User: The target is a cohesin domain-containing protein from a Marinimicrobia bacterium, possibly just one domain of it: MGCGFQEKDINDEFDNPLGNIDSDCGLPAMIFKPSTHYLVPNEEFSAPLFLSDSLESDQLYGGFRATVFFDPNVLDLRDVRSSQFNENVNSMFFVDSSESGRIEIVGVFIDQVNLGAQGSNNVELAEFDFKVIGEGNDTLRLSRTFVEDCQTVSEGCELVDPDDNIIEIKSYTDAIIRAN

The starting binder is a nanobody: DVQLVESGGGLVNPGGSLRLSCAASGRPIITLSMGWFRQAPGKEREFVVAILASGRTKDAVSLEGRFTISRDNAKNTVYLQINSLRPEDTAVYYCASRDLFRSGSGDSEDSYDYWGQGTLVTVSS

A model of the two together, with the target as the first chain:
């Protein structure tokens, strides 16, 4: 199977080197894209996080929580931004980064999100701005209790519909950081 | 931990109005579903109204729209506006919160994790 050649050159700006066991467990998904960042010390970069669903889905989304872990010896968090939540609606977007190596974000959409109506299978939730302050590999890990056979239990990452009913996140794609 | 502090209760005449406040601390209220319950003397605590994270509201049908919940995210506070007060509205009113991302019905007290101390509303007869 020659998937590595075609998928790298045609379908994805970055390889997903994790082969994440729950990255292809259906939709909806919470995805860092690009899923791999090749960096050098002192470089600054942004890691965008997306909600992904089928264009055929009629699922409406009302809000989300994402909890992200990282190695604070490798990365320094500089900012968390979101195109969905500008300064006129800042009260609808919350960031807690008070615990080293842990970021919690919560967003409540002003208008309900329907990916099919937007003509896109991805909605950007946030961008995490980092500076590389140490060498090594790291992961921007979306909080969950990982399992085999696509039975991941959400723990700190959630989606809700407009009536605050939980929507199960099926797949996750963490971001890989290679600081060399 | 979430802490909730109600205020604004008191004695009012029938047909009057009252606004209760619930100041939250510990977490932003956009991460919570918030509600108001009440307990009349000798009765079980009952659901009054809730506000979802989205801003949508759910109210007890029997209260005929006389109870309105609102919130101010910048002040981390929810409000209960009570209009056309009747003697049967005499009760201790409780603010309650639950994590937005916890399963459960917004009109069931078992779904709520954090409770205020209550504030007494007395409607004279």

How does it sit?

Model: All three CDR loops reach the target, with residues numbered sequentially along each chain. In CDR1, P28, I30 and T31 cover a hydrophobic patch formed by target M92, F93, F94 and V106. Binder R27 makes a salt bridge with target E104, though it lies near the like charge of target R65.

Binder S33 and CDR2 meet the target's acidic loop. S33 and the A53 backbone hydrogen-bond to target D164, S54 bonds to the backbone of target P162, and R56 pairs with target D163. In CDR3, D99 pairs with target R65, L100 rests against target D164, and F101 lies across target F64, R65, V106, E158 and V160.

All structures and binding effects here are predicted by computation, not measured in a laboratory.

User: Is binding gained or reduced with R56→I in the nanobody?

Model: Reduced, by prediction. R56 in CDR2 forms a salt bridge with target D163, whereas isoleucine only grazes target P162 and D163. It probably offers too little packing to replace the charge pairing.

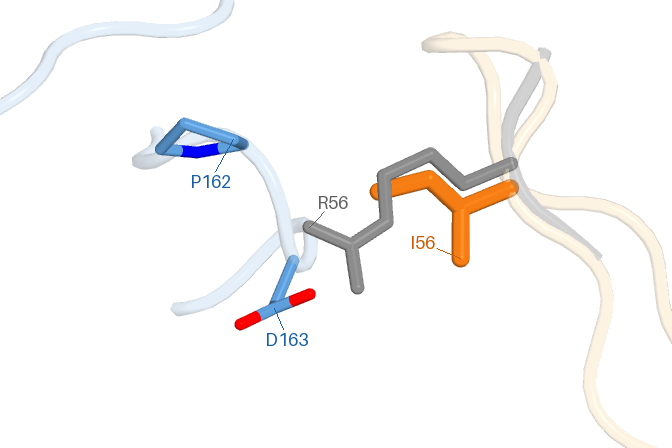
R56→I beside target P162 and D163, with the old side chain gray, the new one orange and target residues blue. Each close-up shows one of several predicted models, with close polar atoms joined by dashes; the description keeps to bonds found in a majority of the models.

User: Does I30→R weaken binding?

Model: Yes, the predicted loss is large. I30 in CDR1 sits against target M92, F93 and F94, and with arginine no reliable pose emerges. A charged group is likely a poor match for that greasy surface.

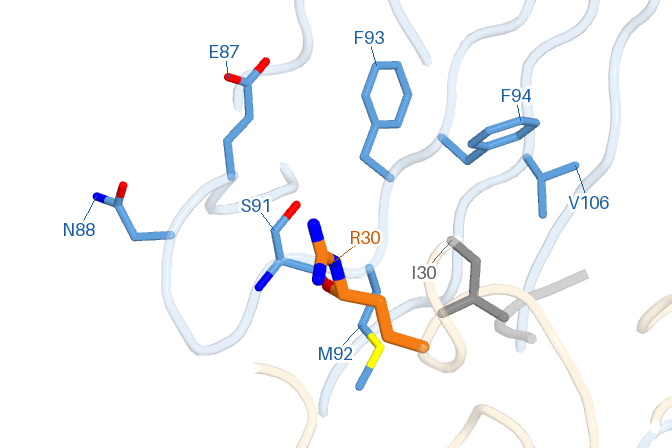
I30→R with target residues including M92, F93 and F94.

User: If the running best acquires S33→V/S54→N/D99→E/S103→A, which direction would binding move?

Model: Downward, the prediction says. V33 cannot make serine's hydrogen bond to target D164, and binder A53 loses its backbone bond there too. N54 keeps the bond to target P162 and adds one, backbone to backbone, with target D111. E99 still pairs with target R65, while A103 gives up a faint contact with target I166. The looser hold on D164 may be the cost, but no single mutation can be blamed.

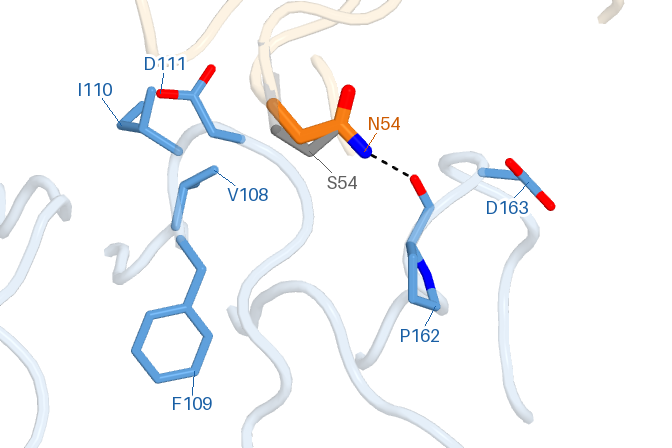
S54→N with target V108 through D111, P162 and D163.

User: Is binding gained or reduced with P28→V/S54→W/D99→E/S103→E?

Model: Sharply reduced in the prediction, with no dependable pose. The mutations alter contacts with target F94, P162, R65 and I166, respectively. Tryptophan may be too bulky for the serine's place, and losing proline may loosen CDR1, but these effects cannot be separated.

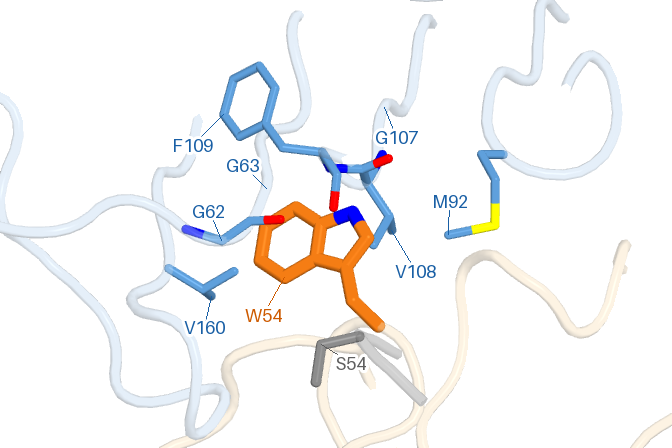
S54→W laid onto the earlier design's pose, with target residues including G62, V108 and F109.

User: Does T31→R weaken binding?

Model: Yes, it is predicted to weaken it greatly. The compact T31 in CDR1 fits against target F94 and V106, and the arginine variant cannot be placed with confidence. Despite the acidic target E104 nearby, this spot seems unsuited to a long, charged side chain.

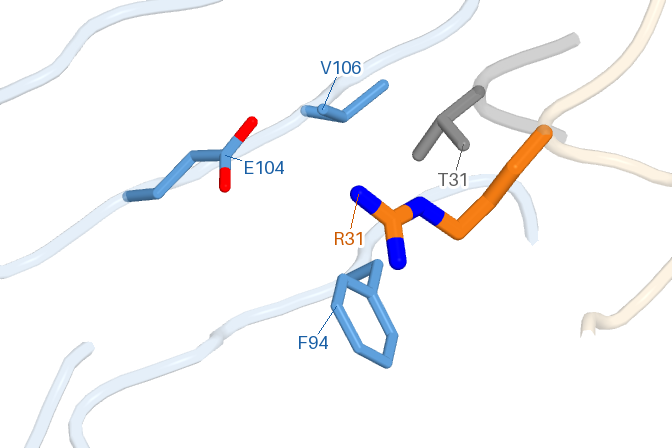
T31→R with target F94, E104 and V106.

User: Suppose the running best acquires L100→D. Which way would binding move?

Model: Steeply downward, as modelled. L100 in CDR3 leans on target D164, and aspartate leaves the pose uncertain. It plausibly both removes packing and brings a negative charge up against another.

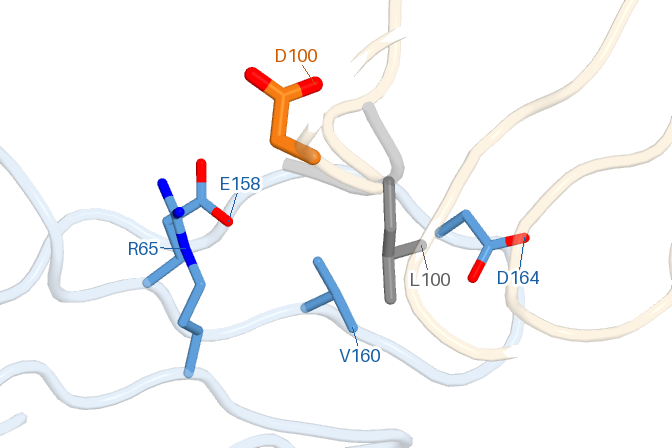
L100→D with target R65, E158, V160 and D164.

User: Is binding gained or reduced with T31→S/L100→A/F101→V/S103→A?

Model: The computed binding is reduced, and there is no trustworthy pose. Every side chain shrinks, including T31 on the target's hydrophobic patch, L100 on target D164 and the broadly packed F101 ring. Lost surface contact is a reasonable guess for the combined effect.

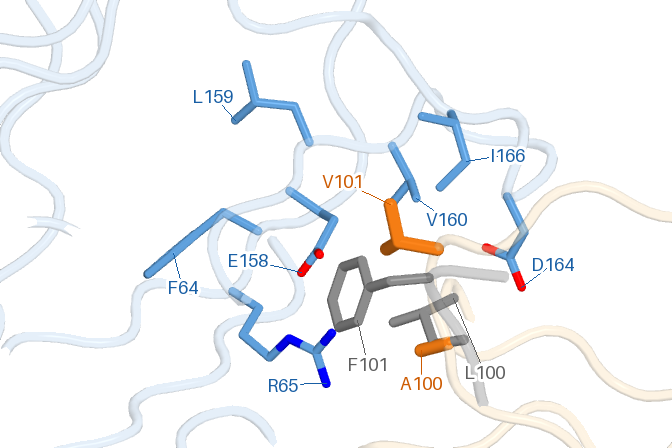
F101→V/L100→A laid onto the earlier design's pose, with target residues including F64, R65, V160 and D164.

User: Does S54→N alone weaken binding?

Model: No, it is predicted to strengthen it, and this variant becomes the running best. Like serine, asparagine at this CDR2 position hydrogen-bonds to the backbone of target P162. Its longer amide may fit better, though the contacts do not explain the gain. The earlier setback that included N54 therefore probably came from the accompanying mutations or their combination.

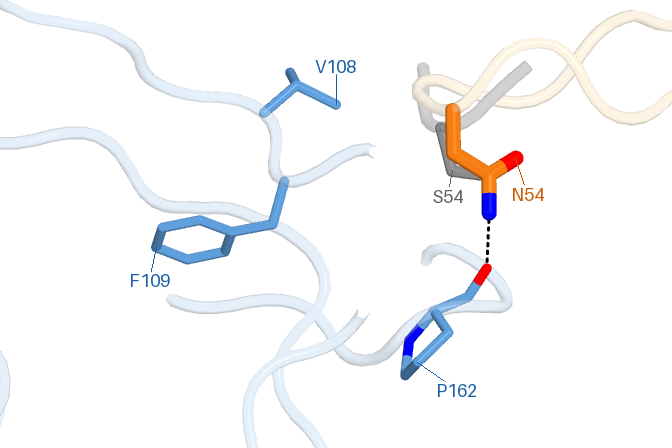
S54→N with target V108, F109 and P162.

User: If the running best, now carrying N54, acquires R27→K/P28→E/T31→R/F101→M, where does binding go?

Model: Far downward, by prediction, and no convincing pose remains. T31→R is already unfavorable alone. This variant also puts a charge where P28 meets target F94, shortens the side chain pairing with target E104, and swaps the F101 ring for a flexible chain. Any of these could contribute.

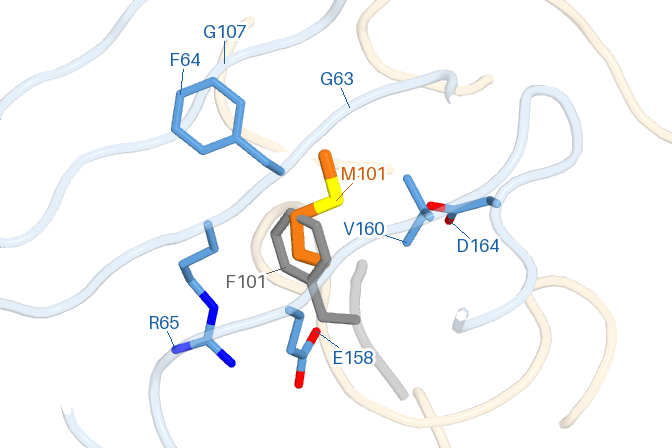
F101→M with target residues including F64, R65, E158 and V160.

User: Is binding gained or reduced with L100→I?

Model: Reduced, according to the prediction. Leucine sits firmly against target D164, while isoleucine only brushes target V160 and D164. Binder A53 also loses its backbone bond to D164. Since these side chains are isomers, shape seems to matter: branching closer to the backbone may spoil the fit.

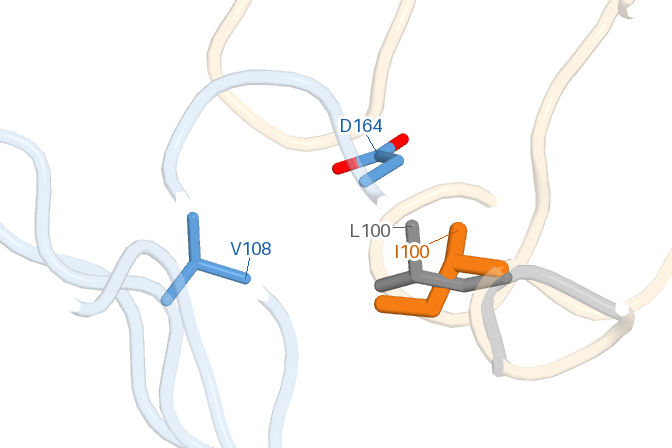
L100→I with target V108 and D164.

User: Does L32→Y/S33→I/G106→N/D110→E weaken binding?

Model: No, predicted binding strengthens, making this the running best. S33, which by now only skims target D164, becomes an isoleucine that packs against it. Binder positions 32, 106 and 110 have no lasting target contact before or after. Meanwhile, binder I30 leaves target F94 and gains target V108. I33 is the most direct explanation, but the other mutations could help by shaping the loops, so the credit belongs to the set.

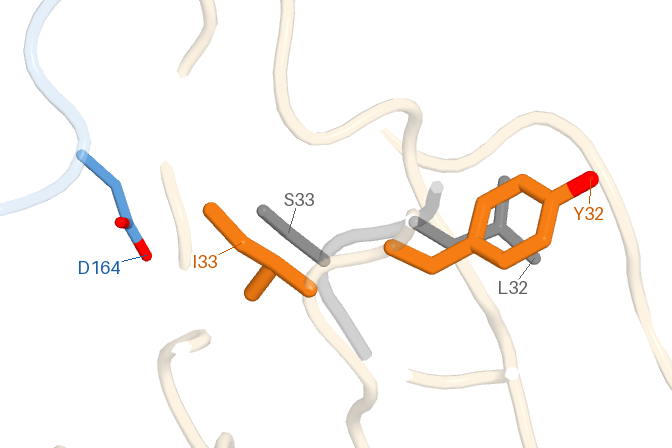
S33→I/L32→Y with target D164.

User: With those mutations kept, which direction would I30→T/G55→N/R56→V/D99→R move binding?

Model: Strongly downward in the model, with the pose in doubt. T30 is smaller and more polar than the isoleucine on target M92 and V108, and N55 adds bulk near target I110. V56 cannot form a salt bridge with target D163, and R99 would face the like charge of target R65. Each is a plausible liability.

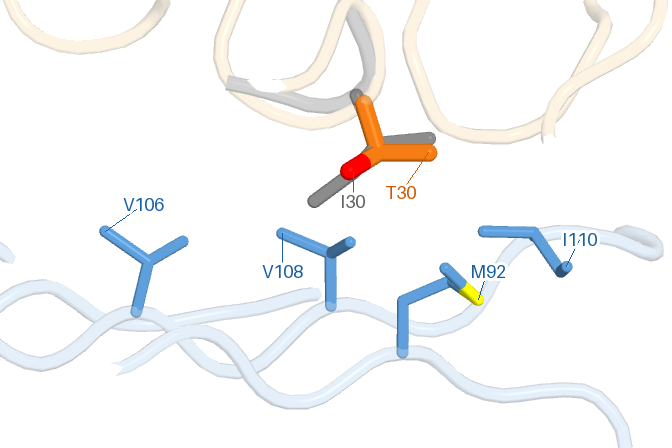
I30→T laid onto the earlier design's pose, with target M92, V106, V108 and I110.

User: Is binding gained or reduced with P28→F/I30→L/R102→Y/S103→M?

Model: Heavily reduced, as computed, and the binder has no clear placement. P28 rests on target F94 and I30 on target M92 and V108, while binder R102 and S103 scarcely reach target I166. The replacements are all largely hydrophobic, so that property alone seems insufficient, though the culprit is unresolved.

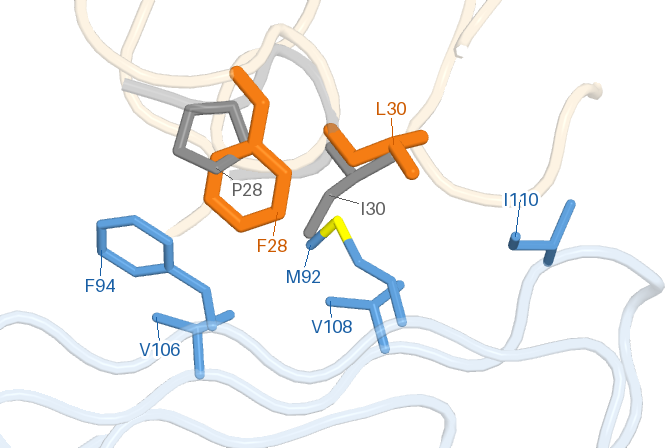
I30→L/P28→F with target M92, F94, V106, V108 and I110.

User: Does A53→Q/N54→A/D99→Q/S103→T weaken binding?

Model: Yes, the modelled drop is large. Q53 packs against target V108 but loses the backbone bond to target D164. A54 loses the bond to target P162, Q99 loses the salt bridge with target R65, and T103 stays marginal. Binder L100 also comes off target D164. New contacts, including binder N73 on target S91, apparently cannot replace those anchors.

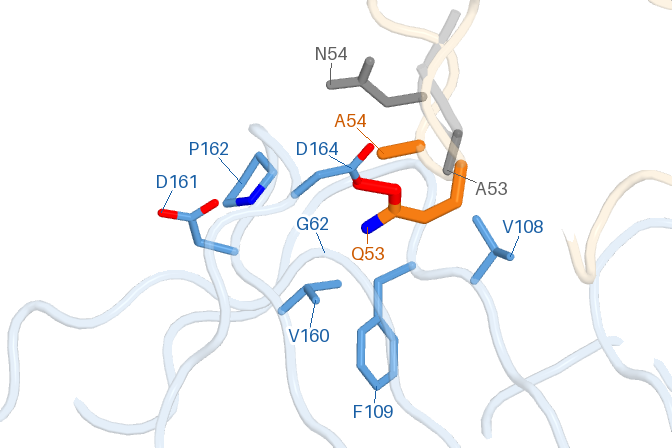
A53→Q/N54→A with target residues including V108, P162 and D164.

User: If the running best acquires F101→Y, which direction would binding move?

Model: A long way downward, by prediction. Tyrosine keeps the ring's contacts in CDR3, reaches target I166 and adds a hydrogen bond to the backbone of target F64. However, binder I30 loses target V108. Accommodating the hydroxyl may nudge the binder or carry a cost in shedding water, but the contacts do not explain so large a decline.

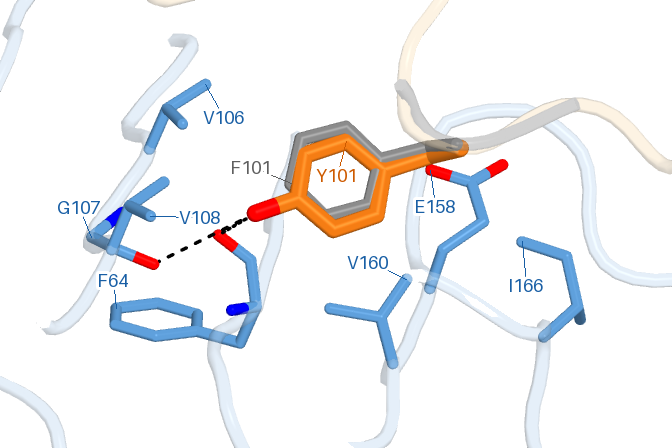
F101→Y with target residues including F64, V106, V160 and I166.

User: Is binding gained or reduced with R27→N/I33→R/A53→F/N54→Q?

Model: Greatly reduced in the prediction, and the pose shifts. R33 forms a salt bridge with target D164. F53 keeps its backbone bond there and spreads over target G62, G63, V106 through V108, and V160. Q54 trades target P162 for backbone bonds to target G62, F109 and D111. N27 loses arginine's contacts with target E104 and F94. The bigger side chains may win local contacts by displacing the binder from a better overall fit.

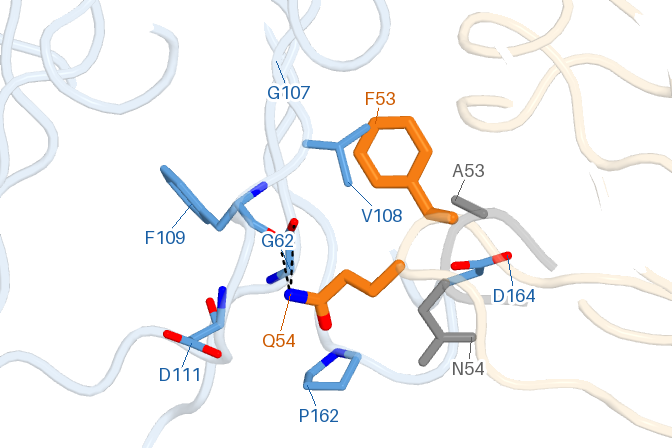
N54→Q/A53→F with target residues including G62, V108, F109, D111 and D164.

User: Does P28→I/I30→K/A53→I/N54→F weaken binding?

Model: Yes, it is predicted to fall sharply, with no credible pose. I28 replaces the proline on target F94, and K30 brings charge to the hydrophobic patch. I53 adds bulk near target D164, while F54 has no side-chain donor for target P162. Their separate costs are unknown.

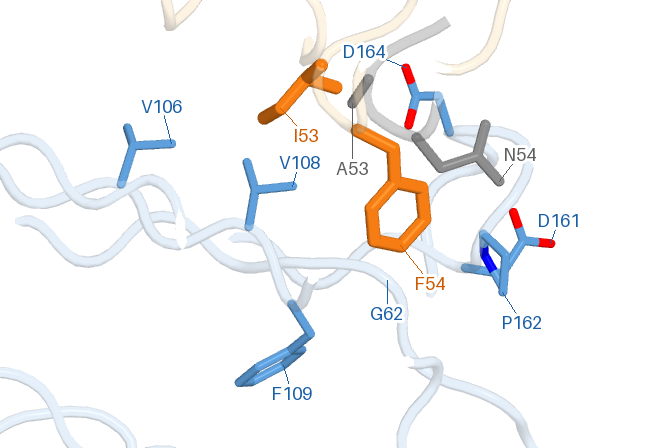
N54→F/A53→I with target residues including V108, F109, P162 and D164.

User: Which design comes out best overall?

Model: The one carrying L32→Y/S33→I/S54→N/G106→N/D110→E: DVQLVESGGGLVNPGGSLRLSCAASGRPIITYIMGWFRQAPGKEREFVVAILANGRTKDAVSLEGRFTISRDNAKNTVYLQINSLRPEDTAVYYCASRDLFRSGSNDSEESYDYWGQGTLVTVSS

Its predicted binding is far better than the starting design's, with moderate confidence in the interface.

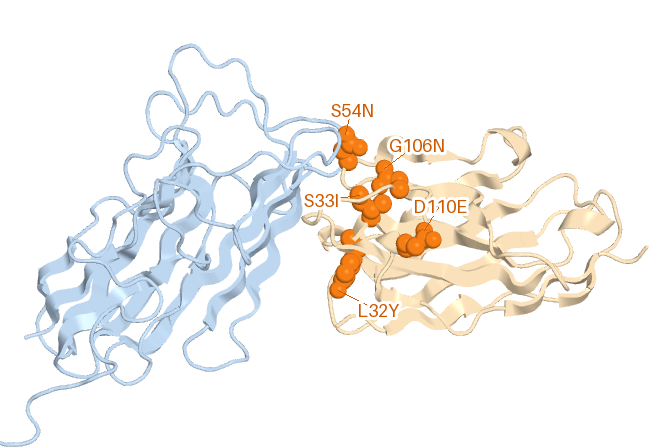
The whole final complex, with the target pale blue, the binder pale orange and side chains that differ from the start as orange spheres.

User: What does this target want from a binder?

Model: The predictions favor closely fitting, uncharged side chains on the target's hydrophobic strands: binder P28 on F94, I30 on M92 and V108, T31 on V106, and phenylalanine at 101 across F64, R65, V106, E158 and V160.

At the target's acidic loop, they favor leucine at binder position 100 and isoleucine at 33 against D164, a small A53 bonding to it through the backbone, and asparagine at 54 bonding to P162. Opposite charges complete the interface, with binder R56, D99 and R27 facing target D163, R65 and E104, respectively. Support for P28, I33, A53, D99 and R27 comes only from contacts and combined mutations.

They disfavor arginine at binder positions 30 and 31, aspartate at 100, removing the charge at 56 and, less certainly, bulky residues at 53 and 54. Even L100→I and F101→Y lower predicted binding, so the predictions favor preserving the exact fit at those positions over merely similar chemistry or an extra hydrogen bond.